Designing a minibinder against vacuolar protein-sorting-associated protein 25

The surface that the binder covers lies near the N-terminus of its target, vacuolar protein-sorting-associated protein 25 from Ascidiacea. Short helices and loops there present a patch of aromatic and proline side chains, bordered by polar and charged ones. All the structures and binding outcomes that follow come from computation, and none has been measured.

Target sequence: MGTTSNFRWPWQYDFPPFFTMQKNADTRFKQTEAWCSLILDYHNHHKLFRLRVTDVLASPLFYNKAIDRRLTKPDVIEILSILHKKGNIEWEDKEKTVCKVFWKTPAQWSDIIFKWVNQSGLNNTVCTLHEITNGPHSSDQEFYALDDQILMQAIQILQASGKAELMGTEGVKFFT

Starting binder, 71 residues: MSRRERRRERREEIRELVREMRPYVRRLIRRVRRRGELSEEKVEEIYREARSGLREYFGVPEEELEELRRR

The predicted pose of the binder on its target:
């Protein structure tokens, strides 16, 4: 897990019409759902928490060089807007040039982090948020280098259930 | 747009998708042959996956997929 072997592309990635947004509403819905899944799987595989639209338009994600097919910028923005409505992305600017990508929900992250804290014997101690995502003891965990906003949302979920308490601006205490 | 126009547009869209699947299947078969893995079972698998994909991801009805069952 975590090794960057070749990304396994779905069959439709090599089917040229997948790169032509279909006119029929039912077909377009299924097509865009498949693109949404592919975007999230791609970012999860490469551990990319952020997406810059101009960069991804040139990347293998939206440009299949083997069949000379690519999505246009308007197509990509339409698909990202669907992911935004689903809660899987958050735009960082009003011009929609960069967004954060959430292939796991904050609740899923909260469960993973809480389990790790208990297994590591860190419950009932104060940790910094930095130690959780960037410390030496978490370097092999899925949440390593997790975006700060996503981490905060995960901690807030734990706090709401009595499993954690934020301490000042940068600290958190976990409870069993 | 009228209901009749939407149905005609949908039918034309479906026919184009099925038509484009043939060169895609041919490309896959050529890749498998080049690797020395070609067999009747592998060809049937490729056609089956193509039909399943058109149905699942593009909503192509089963009756339009019959052309992709012949050899």

The binder meets this surface with two helices. From the first, Arg10 and Glu13 reach target Lys23, Asn24 and Thr27, while Leu17, Glu20, Met21 and Tyr24 cover target Trp11, Phe15 and Pro17. From the second, Tyr57 lies against target Trp11, Gln12 and Ala34, and Phe58 against target Phe15, Pro17 and Phe18. Each candidate carries replacements in the binder and is compared with the parent sequence, the best design up to that point.

What does A50L+F58Y do to the second helix? Result: predicted affinity decreases, and the parent sequence stays. Binder Ala50 has no steady contact, whereas Phe58 nestles among target Phe15, Pro17, Phe18, Gln22 and Thr27. The candidate adds bulk at one position and a hydroxyl at the other, but it cannot be placed reliably, so neither can be singled out.

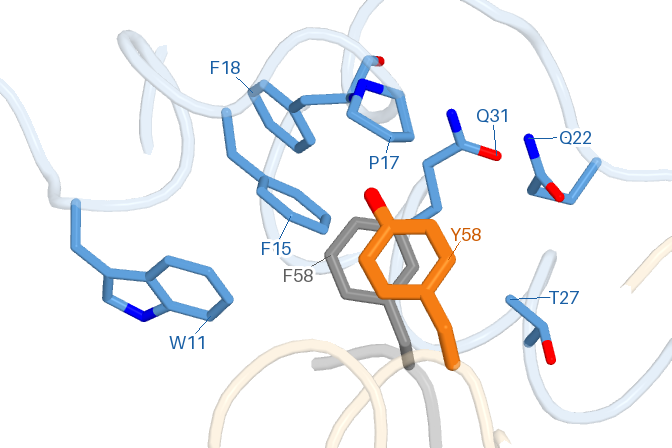
F58Y near target Phe15, Pro17 and Phe18, with the old side chain gray, the new one orange and target residues blue. Dashes in these pictures mark polar contacts in a single prediction; the description keeps to bonds found in a majority of the models.

How does the first helix respond to E13A+E20P? Result: predicted affinity is essentially unchanged, and the candidate is not adopted. Binder Ala13 still touches target Asn24 but gives up glutamate's hydrogen bonds to the backbone of target Lys23 and Asn24. Binder Pro20 loses contact with target Pro17. A new salt bridge from binder Arg10 to target Asp26 may offset some of this.

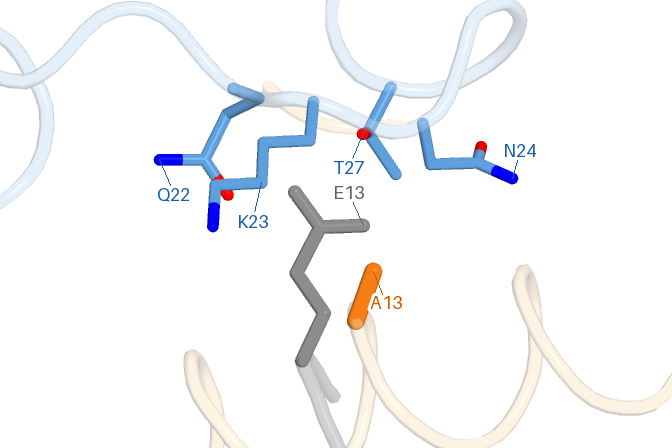
E13A beside target Gln22, Lys23 and Asn24.

What follows from R31E+G59N? Result: the pair is predicted to stabilize the complex, and this becomes the parent sequence. Binder position 31 loses its salt bridge to target Asp14, and Asn59, in the loop after the second helix, only grazes target Thr27 and Lys30. These contacts hardly explain the gain. The first helix also settles differently, with binder Glu9 pairing with target Lys23 and binder Leu17 reaching target Gln22.

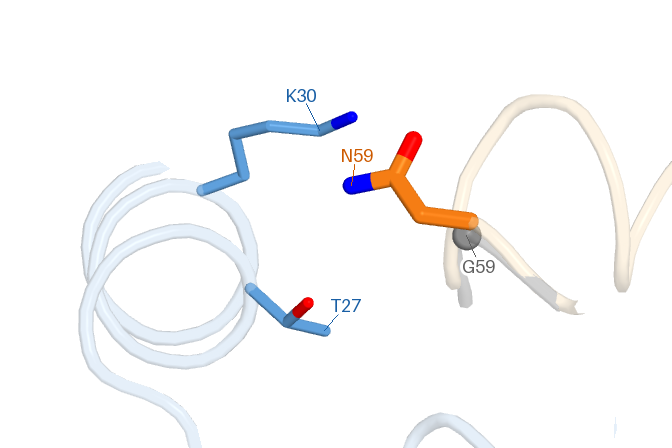
G59N near target Thr27 and Lys30, with the old binder laid onto the new pose.

Where does E20R+Y24P lead? Result: predicted affinity decreases sharply. In the parent sequence, binder Glu20 now hydrogen-bonds to target Thr20 and pairs with target Arg69, and the arginine keeps neither contact. Binder Pro24 touches target Pro16 but loses tyrosine's hold on target Ile67 and the Asp14 backbone. Charge reversal and a proline within the helix could both contribute.

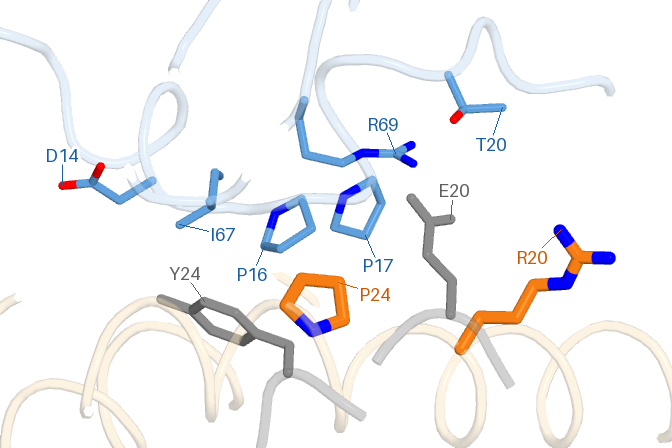
E20R+Y24P with target Asp14, Pro16, Thr20 and Arg69.

What about L17V+R27I+G53V+F58L, spread over both helices? Result: the candidate is predicted to bind far worse, with no dependable placement. Binder Arg27 and Gly53 only skim the target, but Leu17 and Phe58 both rest on target Pro17 and Gln22. Shrinking them together may leave that surface poorly covered, although the four replacements cannot be separated.

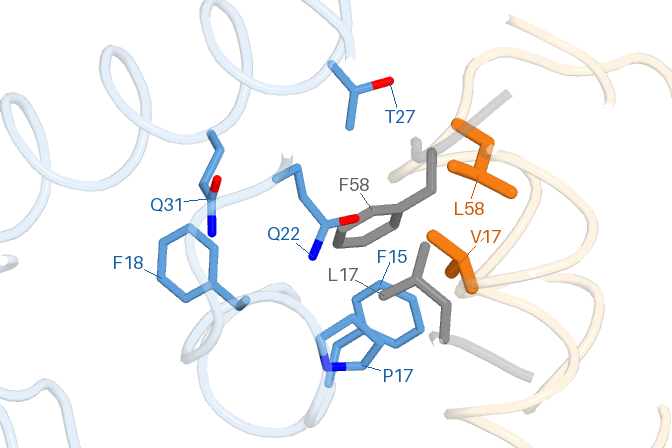
F58L and L17V around target Phe15, Pro17 and Gln22.

What happens with R10H+E20Y? Result: they are predicted to destabilize the complex severely, and the binding arrangement becomes uncertain. Binder Arg10 hydrogen-bonds to target Gln22 and Thr27, which the shorter histidine may be unable to reach. Tyrosine at binder position 20 has no charge to pair with target Arg69.

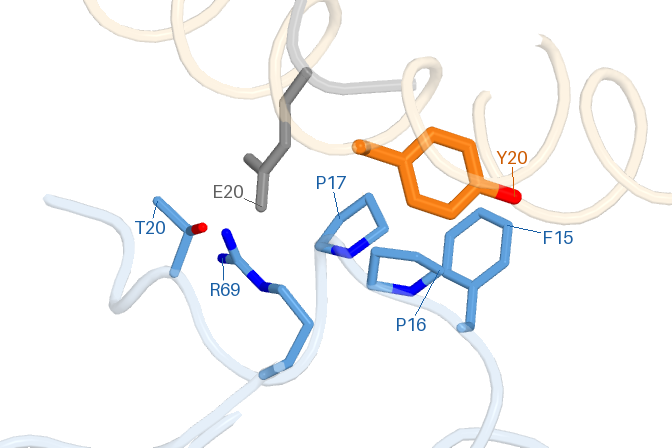
E20Y near target Thr20 and Arg69, with the variant laid onto the earlier design's pose.

How does M21L+Y24N compare? Result: it is predicted to bind about as well, and the parent sequence is retained. Binder Leu21 lies against target Trp11 and Phe15, where methionine covered target Phe15, Pro16 and Pro17. Binder Asn24 trades tyrosine's contacts for target Phe15, which binder Leu17 and Glu20 now touch too. Closer packing around that ring may balance the polar contacts lost at target Lys23.

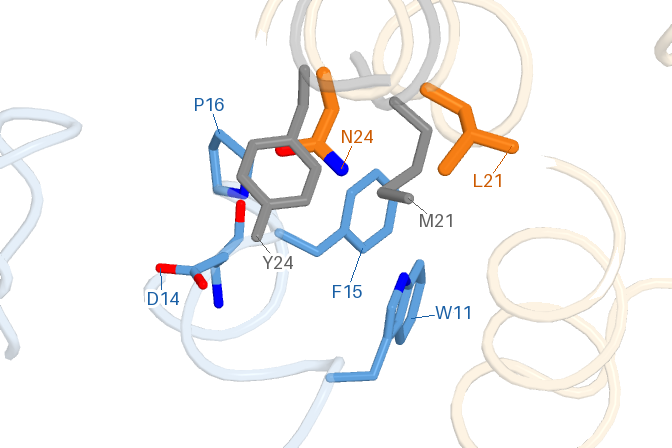
Y24N and M21L near target Trp11 and Phe15, with the old binder laid onto the new pose.

What is the effect of L17W+E20N+A50R+E56M? Result: predicted affinity decreases greatly, and no trustworthy complex emerges. Tryptophan may crowd the space that binder Leu17 fills beside target Pro17, and asparagine cannot preserve the salt bridge to target Arg69. Binder Ala50 only brushes target Phe15, and binder Glu56 bonds to target Lys30 through its backbone, so their parts are harder to judge.

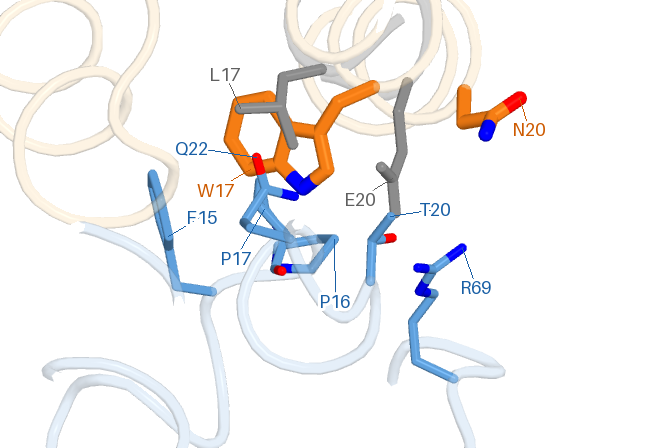
E20N and L17W near target Pro17, Gln22 and Arg69, with the variant laid onto the earlier design's pose.

And R10L+E13T+L17T+R27I, all in the first helix? Result: this candidate is predicted to bind much worse, and its position is unresolved. Binder Arg10, Glu13 and Leu17 form a stripe facing target Pro17 and the loop from Gln22 to Asn24. Leucine cannot make arginine's side-chain hydrogen bonds, and both threonines are shorter than what they replace, so the stripe plausibly loses its grip.

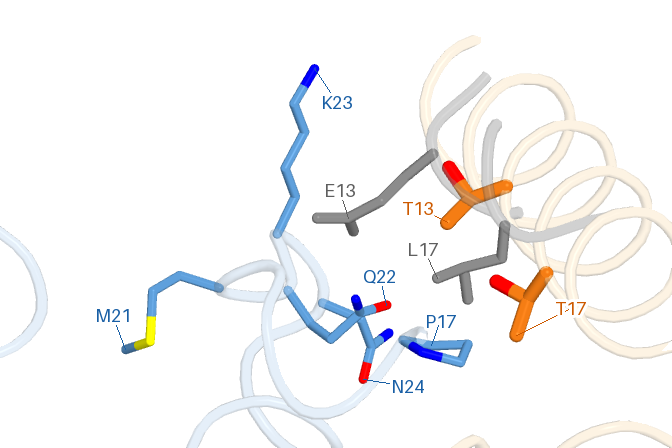
E13T and L17T facing target Pro17, Gln22, Lys23 and Asn24.

What does E13G do on its own? Result: it is predicted to destabilize the complex strongly, leaving no reliable pose. Binder Glu13 lies along target Gln22 and Lys23 and hydrogen-bonds to the backbone of target Lys23 and Asn24. Alanine was tolerated here, though in another background, so those bonds are probably not the whole story. Glycine also removes all side-chain packing and tends to loosen helices.

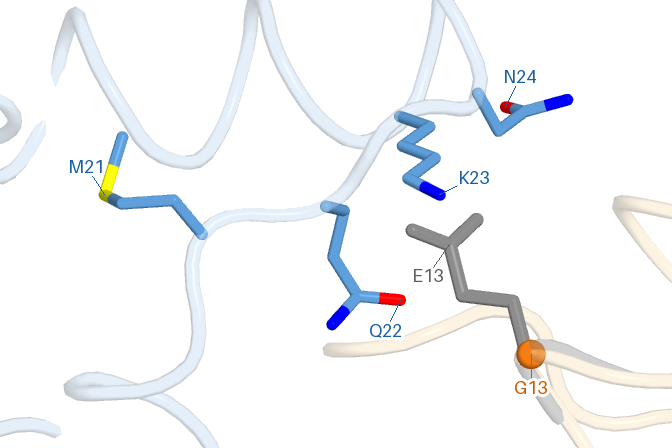
E13G beside target Gln22, Lys23 and Asn24, with the variant laid onto the earlier design's pose.

What comes of Y57F, which removes a single hydroxyl? Result: predicted affinity increases, and the replacement enters the parent sequence. Binder Tyr57 touches target Trp11, Gln12 and Gln31 and hydrogen-bonds to the backbone of target Lys30. Phenylalanine gives up that side-chain bond, keeps the packing and adds target Phe18, Lys30 and Ala34. A wholly nonpolar ring apparently seats better in this hollow.

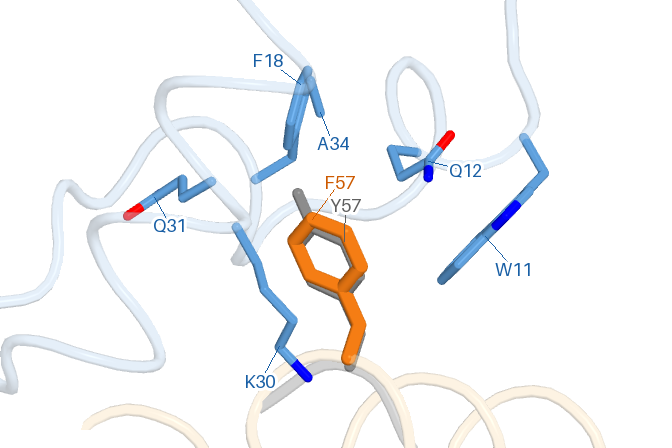
Y57F among target Trp11, Gln12, Phe18, Lys30, Gln31 and Ala34.

How does R10L+L17F fare? Result: predicted affinity decreases steeply, and the binder cannot be located with confidence. Binder position 10 loses the side chain that bonds to target Gln22 and Thr27. Position 17 stays hydrophobic, but a rigid ring may fit against target Pro17 less well than leucine. Either could account for the loss.

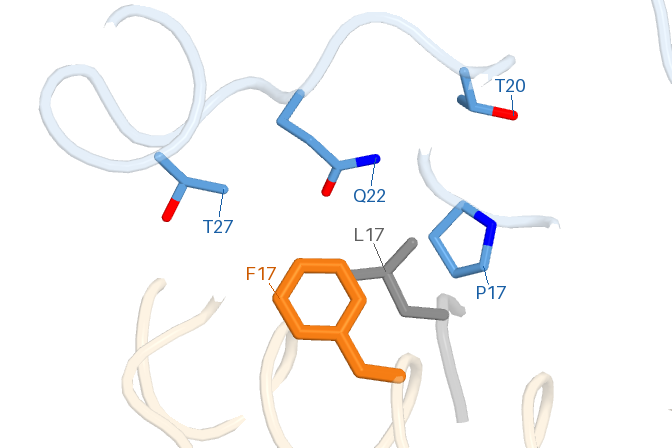
L17F near target Pro17 and Gln22.

What happens under E9W+R10K+L17R+F57A? Result: a large decrease in predicted affinity, with no settled pose. Alanine would vacate the hollow that binder Phe57 fills between target Trp11 and Phe18, and arginine at position 17 brings a charge toward target Pro17. These seem likelier causes than changing the peripheral binder Glu9 or keeping a positive charge at position 10, but none is isolated.

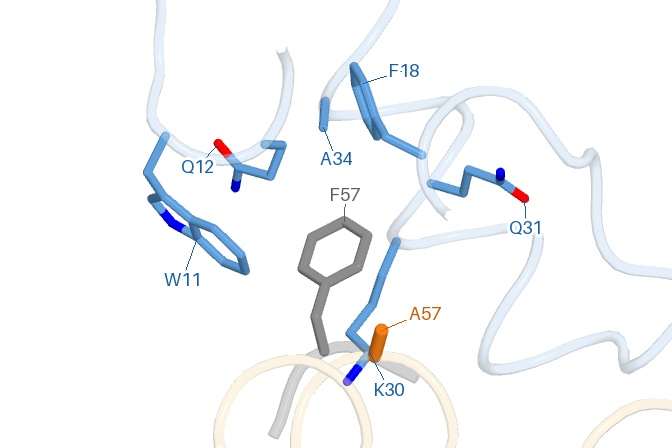
F57A near target Trp11, Phe18 and Ala34, with the variant laid onto the earlier design's pose.

What about E13I+F58Y, one replacement in each helix? Result: the pair is predicted to bind far worse, and its placement is doubtful. Isoleucine cannot make the hydrogen bonds of binder Glu13 to the target loop. Tyrosine adds a hydroxyl to the ring lying against target Phe15 and Pro17, but it has again arrived in company, so its own effect remains unknown.

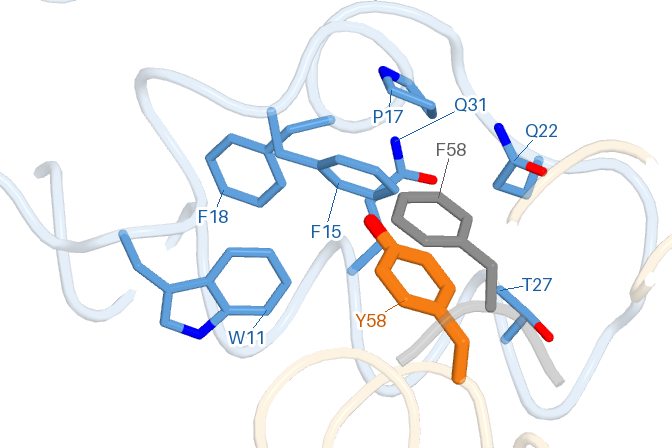
F58Y near target Phe15, Pro17, Phe18 and Thr27.

Where does E13S+L17Q+E56K+F57Q take the design? Result: it is predicted to destabilize the complex greatly, with no credible pose. Glutamines replace binder Leu17 and Phe57, offering polar amides to largely nonpolar surfaces. Serine shortens the reach of binder position 13, and lysine at position 56 puts a like charge near target Lys30. Any of these might contribute.

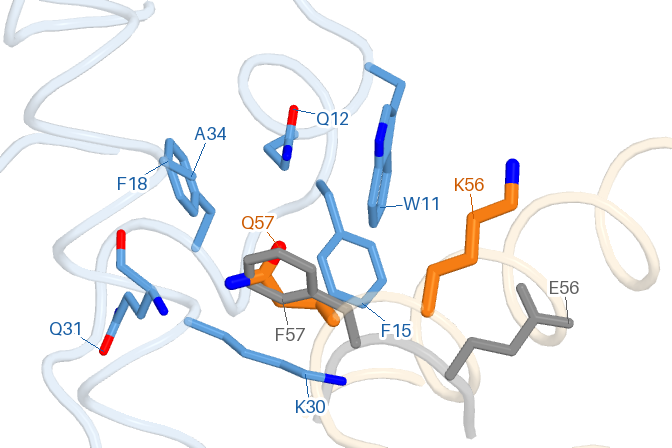
F57Q and E56K near target Trp11, Phe18 and Lys30.

What follows from E12R+G53H+E56D+F58Y? Result: the candidate is predicted to bind better and becomes the parent sequence. Binder His53 rests on target Trp11, which glycine hardly reached. Binder Tyr58 leaves target Pro17, touches target Trp11 and hydrogen-bonds to the backbone of target Phe18. Binder Asp56 keeps the backbone bond to target Lys30, and binder Arg12 makes no steady contact. The new contacts plausibly help, but the credit belongs to the set, especially since tyrosine at 58 also appears in candidates that lost ground.

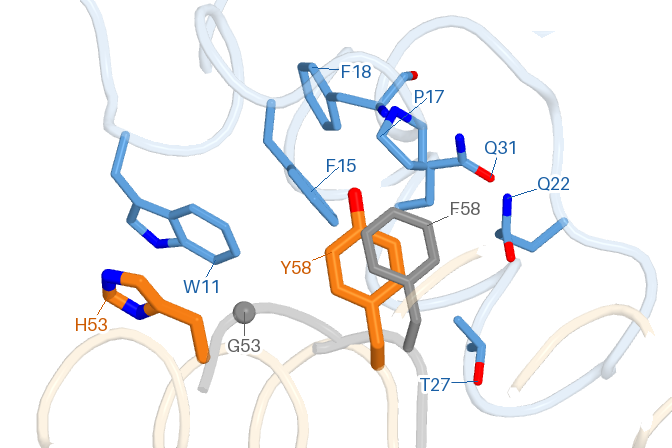
F58Y and G53H with target Trp11, Phe15 and Phe18.

How does L17F+Y24R+H53F+F57Q compare? Result: predicted affinity decreases markedly, and the pose is no longer dependable. Binder Leu17 and Tyr24 now both touch target Phe15, while binder His53 and Phe57 both touch target Trp11. Both aromatic contacts are therefore disturbed at once. Losing the ring at 57 is a plausible cause, though not a demonstrated one.

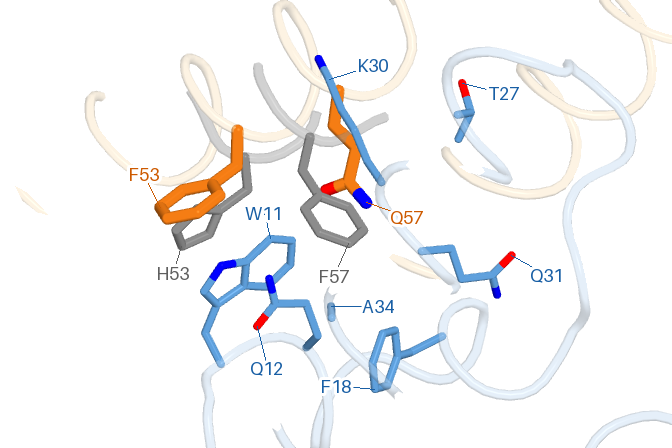
F57Q and H53F near target Trp11 and Phe18, with the variant laid onto the earlier design's pose.

What does H53Q do alone? Result: it is predicted to bind worse, so histidine stays. Binder Gln53 still touches target Trp11 and even gains a hydrogen bond to it. However, binder Phe57 loses its packing with target Phe18, and binder Tyr58 its bond to that residue's backbone. Histidine may help seat the neighboring rings, which seems to matter more than the added bond.

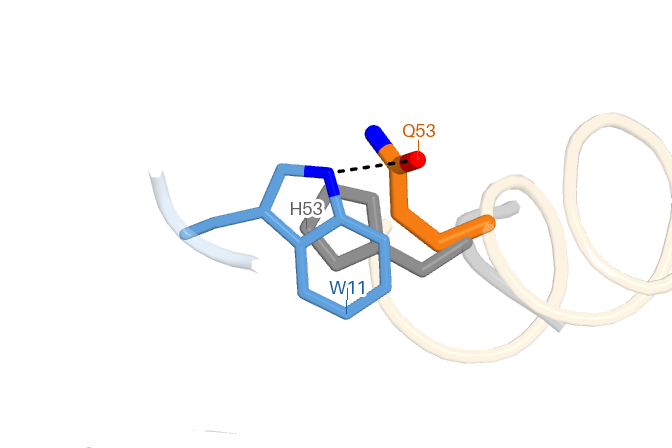
H53Q beside target Trp11.

The best design overall carries E12R+R31E+G53H+E56D+Y57F+F58Y+G59N. It is predicted to bind far better than the starting binder, and its interface is modelled with confidence.

Final binder: MSRRERRRERRREIRELVREMRPYVRRLIREVRRRGELSEEKVEEIYREARSHLRDFYNVPEEELEELRRR

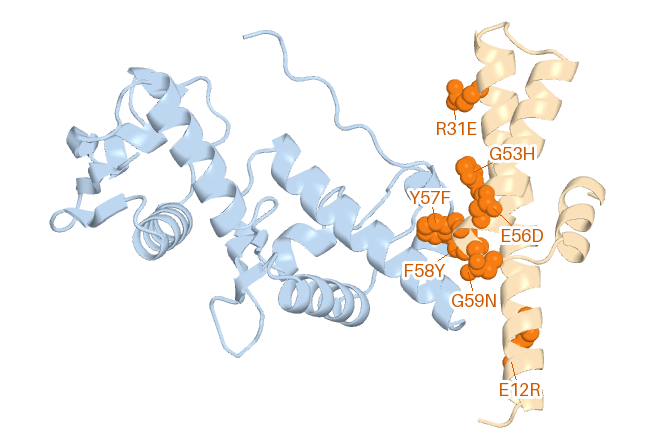
The final complex, with the target pale blue, the binder pale orange and the side chains that differ from the start as orange spheres.

What, then, does this target want? The predictions favor a cluster of rings on the binder's second helix. Phenylalanine suits position 57, in the hollow lined by target Trp11, Phe18 and Ala34, and histidine at 53 is preferred to glutamine against target Trp11. In that company, tyrosine at 58 covers target Phe15 and bonds to the target Phe18 backbone, while binder Asn59 bonds to target Thr27 and Lys30.

On the first helix, the predictions favor keeping Glu13 against the backbone of target Lys23 and Asn24, with Arg10 nearby, and a medium-sized hydrophobic leucine at 17 over target Phe15 and Pro17. Every candidate that changes binder position 10 or 17 is predicted to bind far worse, though always with other replacements present. Binder positions 20, 21 and 24 complete the cover of target Phe15 and tolerate some changes. The choices to avoid are glycine at 13 and, on the less certain evidence of combined replacements, small or polar side chains at 57 and proline or arginine at 24.